Biochemist: The target is a YCII-related domain-containing protein from the Terrabacteria group: MPAPPRQPDDNLGRSPPDHLTGDSEGTNNQMPTFMAIITYGDRAIRDTARPRHREYLQHLLDTGKLHESGPFTDDSGAAIVYRAADEAEARSLLENDPYSQDGALAESRLVEWNILFSSRA

The starting binder is a nanobody, numbered sequentially rather than by an antibody scheme: EVQLQASGGGLVQPGGSLRLSCAASGIISRILAMSWYRQAPGKQREVVATIARHGTAYYQDSVEGRFTISRDMAKNTVYLQMNSLKPEDTAVYFCNAFVSGRLMRRYWGQGTQVTVSS

Backbone model:
Amino acid sequence: MPAPPRQPDDNLGRSPPDHLTGDSEGTNNQMPTFMAIITYGDRAIRDTARPRHREYLQHLLDTGKLHESGPFTDDSGAAIVYRAADEAEARSLLENDPYSQDGALAESRLVEWNILFSSRA
Amino acid sequence: EVQLQASGGGLVQPGGSLRLSCAASGIISRILAMSWYRQAPGKQREVVATIARHGTAYYQDSVEGRFTISRDMAKNTVYLQMNSLKPEDTAVYFCNAFVSGRLMRRYWGQGTQVTVSS
């Protein structure tokens, strides 16, 4: 659902509690999503940092900044999808990850991701 | 861009000491972590030690207690103090930096040879 719209505000809060849909005429209250693909580096550093990495992601989830995350099954890396206002915030979220700060990664890349198809509501 | 210059290798007897240096230049404010790796002939390159921006140090089990990684922020230089050297420490040693940006990646310096032999 593209939303060029320049639009007026969502009228949240003007309705009975059960009306969670906005009256948006193209207004979209969802923050953009950004996908980070991280490639693991040294296993020992990663293993040491993993508890703090998981606490960090849990904190992002609890504060609405994490859409989803999970490691690849071949143990090569992970995808982390952030909710962020812009690329600068998303980059900061990735940089502040204990895996980034401790040097547990070989590389990572970050792209804005427009979710067009999802099985989730 | 980050450029790294490693130095300080040499020939030393078992039980001896060496200090490696890795001077960083370029956009050094974006460095998140710096590491020493080593590669012996016929073996894969392996991490020896890493120091994170916030100061936490990590060591490979085989060198912990013998090697110390440290950083001089004023000189933008990372050191590896290698004590109680053993023949199995013989390798080419490389430094690298994990650098932030739109694409986060490692930049590698040239290697410096360390040989531990009587």
């Amino acid at each position: 659902m593209p939303a060029p719209p320049r639009q007026p505000d969502d009228n949240l809060g003007r309705s009975p509690p059960d009306h969670l849909t906005g009256d948006s005429e193209g207004t979209n209250n969802q923050m953009p999503t950004f996908m980070a693909i991280i490639t693991y580096g040294d296993r020992a550093i990663r293993d040491t940092a993993r508890p703090r990495h998981r606490e960090y992601l849990q904190h992002l989830l609890d504060t609405g900044k994490l859409h989803e995350s999970g490691p690849f099954t071949d143990d090569s890396g992970a995808a982390i999808v952030y909710r962020a206002a812009d690329e600068a915030e998303a980059r900061s979220l990735l940089e502040n990850d204990p895996y980034s700060q401790d040097g547990a990664l070989a590389e990572s890349r970050l792209v804005e991701w427009n979710i067009l198809f999802s099985s989730r509501a | 861009e980050v450029q790294l210059q490693a130095s300080g290798g040499g020939l030393v007897q078992p039980g001896g000491s060496l200090r490696l240096s890795c001077a960083a230049s370029g956009i050094i404010s974006r460095i998140l972590a710096m590491s020493w790796y080593r590669q012996a002939p016929g073996k894969q390159r392996e991490v020896v030690a890493t120091i994170a921006r916030h100061g936490t140090a990590y060591y490979q089990d085989s060198v912990e207690g013998r090697f110390t990684i440290s950083r001089d922020m004023a000189k933008n230089t990372v050191y590896l103090q290698m004590n109680s050297l053993k023949p199995e420490d013989t390798a080419v040693y490389f430094c690298n930096a994990f650098v932030s940006g739109r694409l986060m990646r490692r930049y590698w310096g040239q290697g410096t040879q360390v040989t531990v032999s009587s």

How does it sit?

Structural biologist: Every structure here, and every gain, loss or tie in binding, is computed rather than measured. The binder's CDR3 lies against a target strand, with M104 pairing backbones with target S108 and F98 resting on target S100, L105 and E107. In CDR2, Y58 hydrogen-bonds to target R52 and D102.

Biochemist: Are A to P at position 33, Y to K at 58, R to T at 102 and M to F at 104 likely to make the binder stickier?

Structural biologist: Yes, predicted to be much stickier, making this the current lead. F104 keeps methionine's contacts with target L94 and E95 and adds packing against R91 and S108. T102 trades a salt bridge to target E87 for backbone pairing with L110. P33 settles against target Q101 to G103, while K58 loses tyrosine's hydrogen bonds. No single mutation can take the credit.

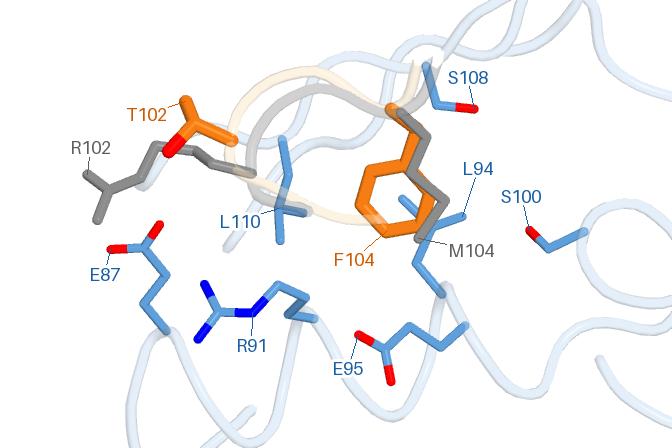
M to F at 104 and R to T at 102 near target L94 and L110, with old side chains gray, new ones orange and target residues blue. Dashes in these pictures mark polar contacts in a single prediction; some don't hold up in repeat predictions, and the text doesn't count them.

Biochemist: Verdict on K to V at position 58, F to Q at 104 and R to T at 106?

Structural biologist: Predicted to be very detrimental, with no reliable placement. Removing the F104 ring and R106's hydrogen bonds to the target backbone may be responsible.

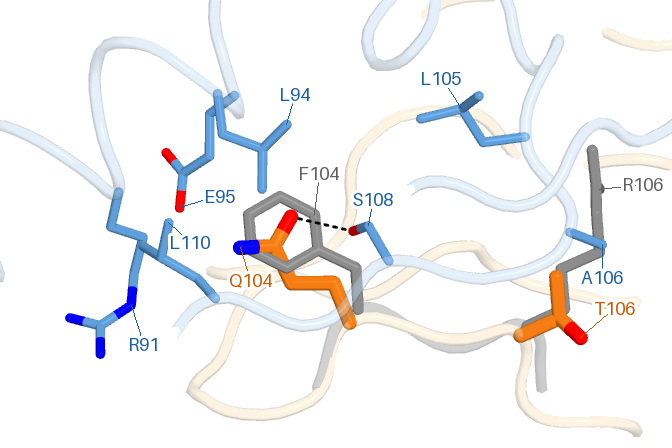
F to Q at 104 and R to T at 106, near target L94 and L105.

Biochemist: Do T to M at position 50, R to N at 53, F to T at 98 and F to Y at 104 strengthen or weaken the complex?

Structural biologist: They weaken it greatly in the prediction, leaving the pose uncertain. Plausible losses include R53's salt bridge to target E95 and the aromatic packing of binder F98.

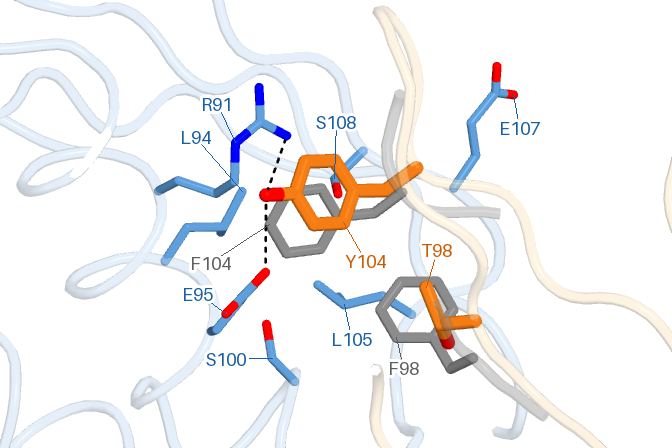
F to Y at 104 and F to T at 98, near target L94 and L105.

Biochemist: Which binds more tightly, the current lead or a design with S to K at position 100 and T to Y at 102?

Structural biologist: The lead is predicted to. K100 replaces a hydrogen bond to target E95 with a salt bridge, but Y102 loses the backbone pairing with target L110, which may outweigh it.

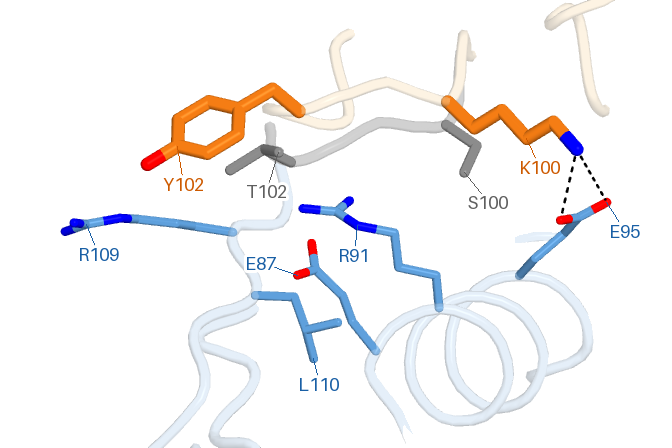
S to K at 100 and T to Y at 102, near target E95 and L110.

Biochemist: Would F to L at position 104 and R to D at 105 make it stickier?

Structural biologist: No, it is expected to be far less sticky, and no clear pose emerges. Leucine offers less packing surface, and aspartate might be repelled by target E107.

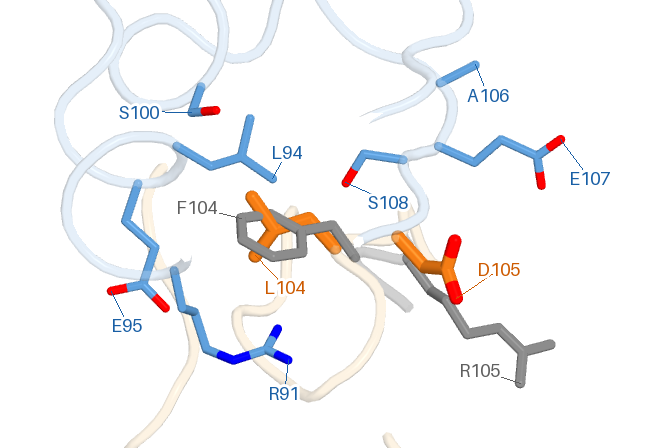
F to L at 104 and R to D at 105, near target L94 and E107.

Biochemist: Verdict on R to K at position 53, L to T at 103, F to G at 104 and R to K at 106?

Structural biologist: Detrimental, as modelled. G104 still pairs with target S108 but has no side chain to pack, and T103 only grazes target R109. Despite conserving charge, the lysines lose the arginines' bonds to target E95, Q101, G103 and L105.

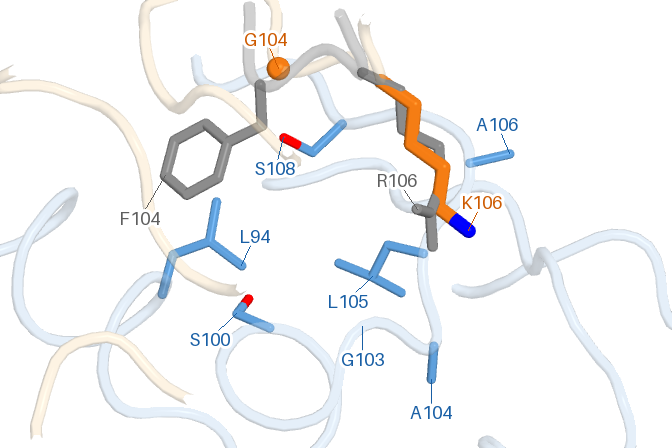
F to G at 104 and R to K at 106, near target L105 and S108.

Biochemist: Do L to K at position 32, P to T at 33 and R to D at 106 strengthen or weaken the complex?

Structural biologist: They are predicted to weaken it sharply. Without a trustworthy pose, I can only infer that CDR1 packing suffers and that aspartate cannot donate arginine's hydrogen bonds to the target backbone.

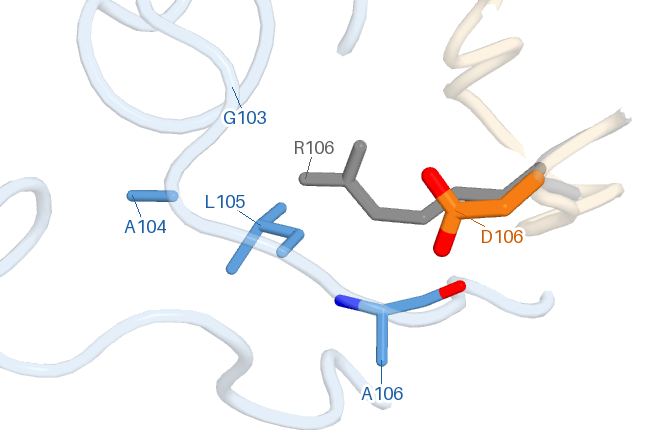
R to D at 106, overlaid on the lead's pose near target G103 and L105.

Biochemist: Compare the lead with P to E at position 33, R to T at 53, T to I at 102 and F to H at 104. Which binds more tightly?

Structural biologist: The lead, by a wide computed margin. The variant has no dependable placement, but E33 would put negative charge beside target D102, and T53 could not form a salt bridge with target E95.

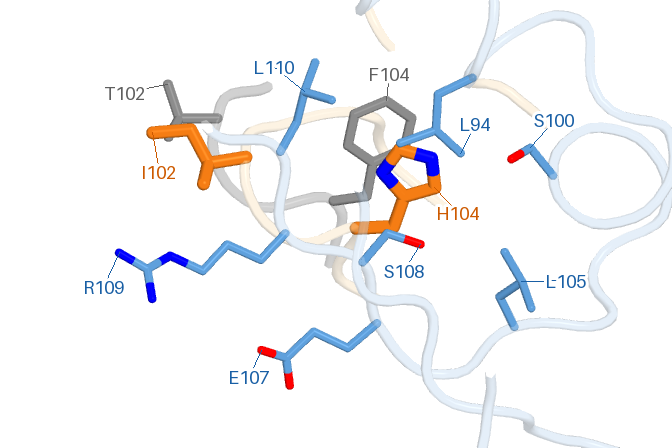
F to H at 104 and T to I at 102, overlaid on the lead's pose near target L94 and L110.

Biochemist: Are G to Q at position 101, T to N at 102 and F to I at 104 likely to make it stickier?

Structural biologist: No, much less sticky by prediction, with the pose unresolved. All three alter the CDR3 stretch that pairs with target S108 and L110, possibly disturbing its shape.

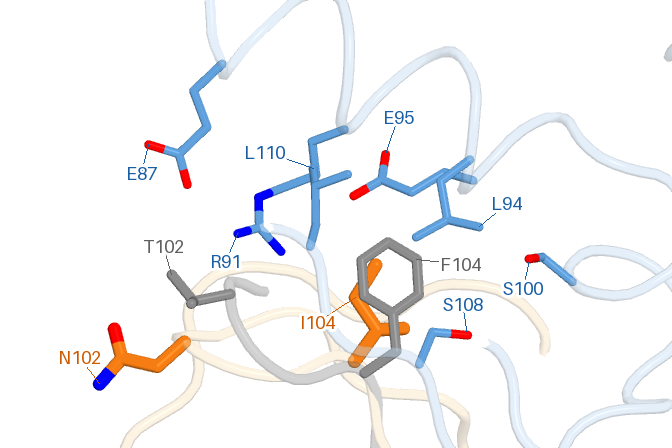
F to I at 104 and T to N at 102, near target S108 and L110.

Biochemist: Verdict on R to K at position 30, R to K at 53 and F to L at 98?

Structural biologist: Strongly detrimental in the model, however conservative they look. K30 stays near the like-charged target R91, and K53 loses the bridge to target E95. L98 retains target S100 but loses L105 and E107, suggesting that the ring's reach matters.

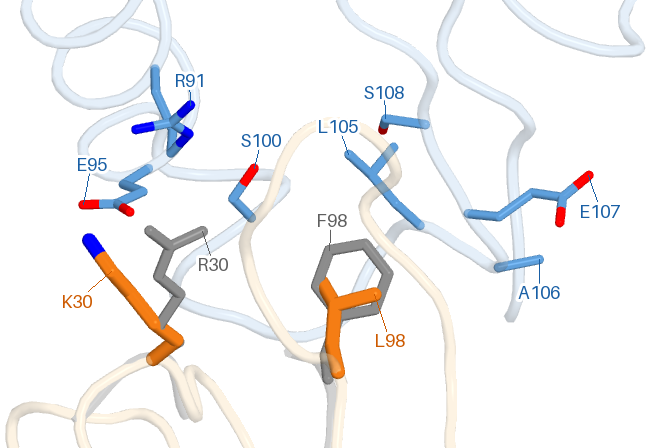
F to L at 98 and R to K at 30, near target R91 and L105.

Biochemist: Do R to T at position 30 and L to H at 103 strengthen or weaken the complex?

Structural biologist: Neither, as predicted, so the lead stays. T30 removes a like-charge encounter with target R91, and H103 still leans on target R109. Binder R53's salt bridge and T102's backbone pairing disappear, perhaps cancelling any benefit.

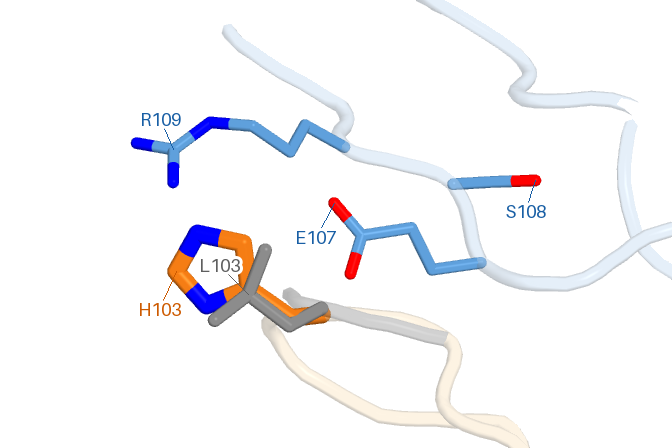
L to H at 103, near target E107, S108 and R109.

Biochemist: Which binds more tightly, the lead or a design with L to I at position 103 and R to Q at 106?

Structural biologist: The new design is predicted to, and it becomes the current lead. I103 contacts target E107 as well as R109. Q106 gives up the bond to target G103, keeps that to L105 and packs against A106. Elsewhere, binder R105 gains a salt bridge with target E107, and framework Y37 meets target D42. Either mutation could be responsible.

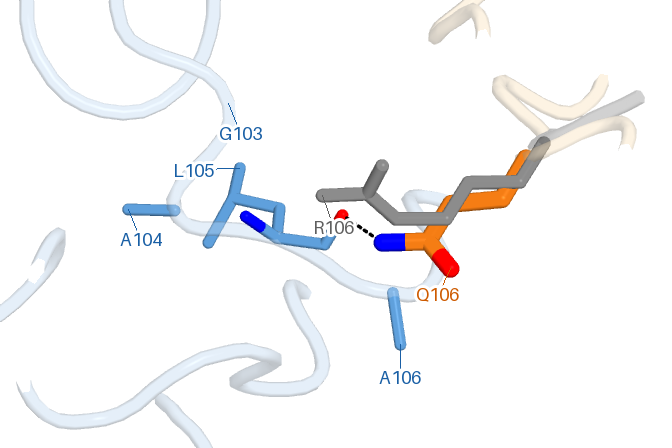
R to Q at 106, near target G103, L105 and A106.

Biochemist: Would A to S at position 52, R to L at 53, S to F at 100 and F to Y at 104 make it stickier?

Structural biologist: No, it is computed to be far less sticky. L53 and F100 both lose polar bonds to target E95. Yet binder Y104 and R30 gain bonds to that same residue, so the contacts don't fully explain the drop.

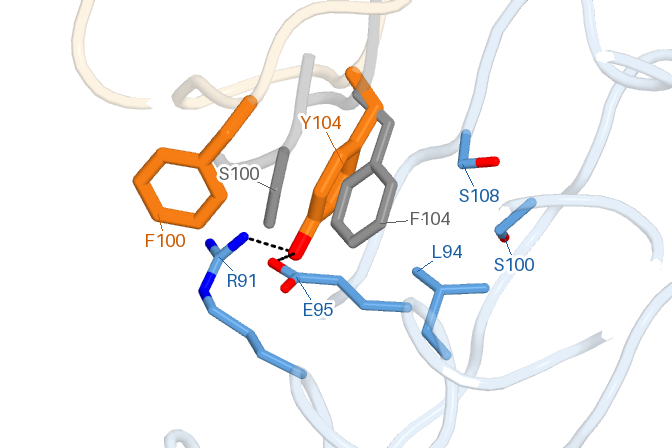
F to Y at 104 and S to F at 100, near target R91 and E95.

Biochemist: Verdict on P to T at position 33, T to W at 102, F to M at 104 and Q to M at 106?

Structural biologist: Expected to be severely detrimental, with no convincing pose. Tryptophan may crowd the target strand, while the methionines lack the ring at 104 and the hydrogen-bonding amide at 106.

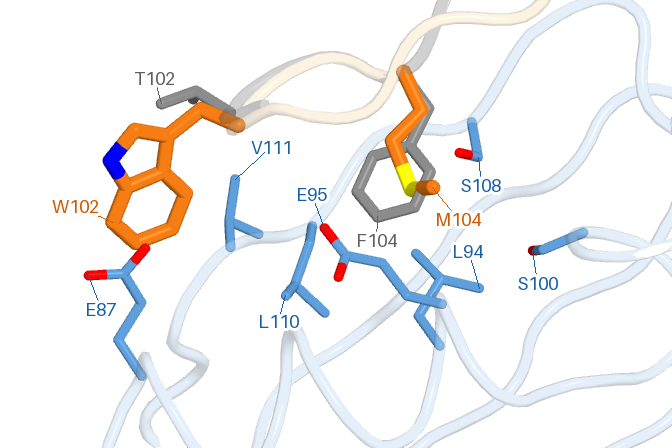
F to M at 104 and T to W at 102, near target L94 and L110.

Biochemist: Do A to R at position 52, H to D at 54 and A to T at 57 strengthen or weaken the complex?

Structural biologist: They strengthen it in the prediction, and this becomes the current lead. Where alanine merely brushed target Q101, binder R52 forms a salt bridge with target D102, despite lying near the target's own R52. Binder K58 loses target D102, and F98 loses target E107. D54 and T57 make no lasting contact, so the bridge is the likeliest cause, though it isn't isolated.

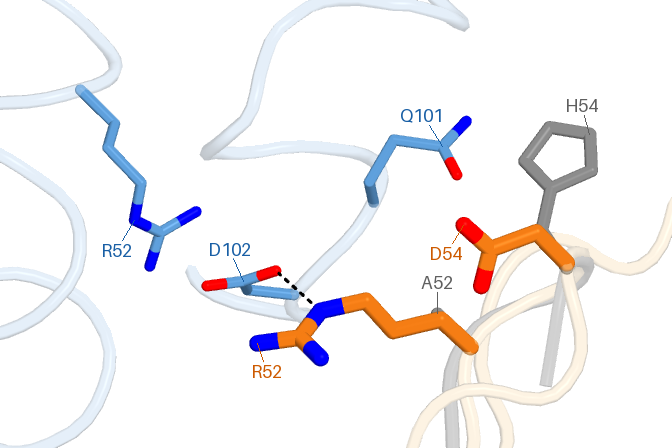
A to R at 52 and H to D at 54, near target R52, Q101 and D102.

Biochemist: Compare the lead with F to Q at position 98, S to Y at 100 and F to H at 104. Which binds more tightly?

Structural biologist: The lead, by a large predicted margin. The variant can't be placed reliably. Both phenylalanines become more polar, probably weakening their packing, and tyrosine may not fit where serine bonds to target E95.

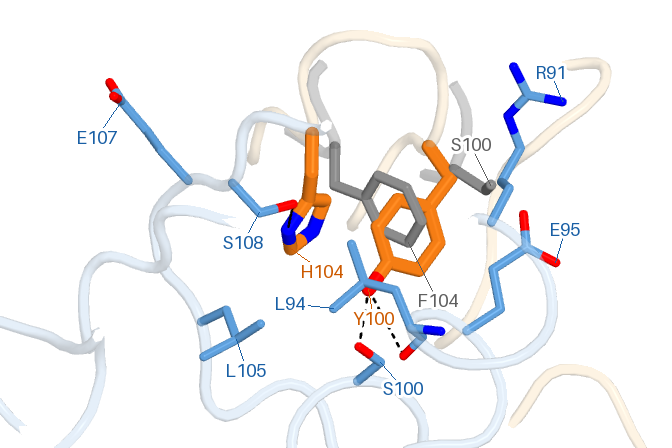
F to H at 104 and S to Y at 100, near target L94 and E95.

Biochemist: Which design is best overall?

Structural biologist: The current lead, predicted to bind far better than the start. It carries forward P33, R52, D54, T57, K58, T102, I103, F104 and Q106: EVQLQASGGGLVQPGGSLRLSCAASGIISRILPMSWYRQAPGKQREVVATIRRDGTTKYQDSVEGRFTISRDMAKNTVYLQMNSLKPEDTAVYFCNAFVSGTIFRQYWGQGTQVTVSS

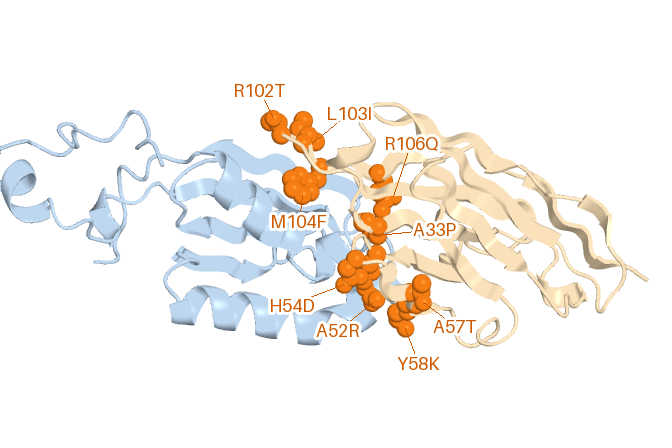
The final complex, with target pale blue, binder pale orange and side chains that differ from the start as orange spheres.

Biochemist: What does this target want from a binder?

Structural biologist: The predictions favor a CDR3 whose backbone pairs with the target strand: T102 with target L110, F104 with target S108 and Q106 with target A106. They favor phenylalanine at binder positions 98 and 104, covering target L105 and L94 respectively, with proline at 33 and isoleucine at 103 packing nearby. Around these, binder arginines 52, 53 and 105 meet target D102, E95 and E107, and a small serine at 100 bonds to target E95.

They disfavor replacing either phenylalanine, even with tyrosine at 104, or exchanging binder R53, even for lysine. Bulky residues at binder 100 or 102 and acids at 33, 105 or 106 also appear only in poorer designs. Because the mutations always come in groups, each preference remains an inference.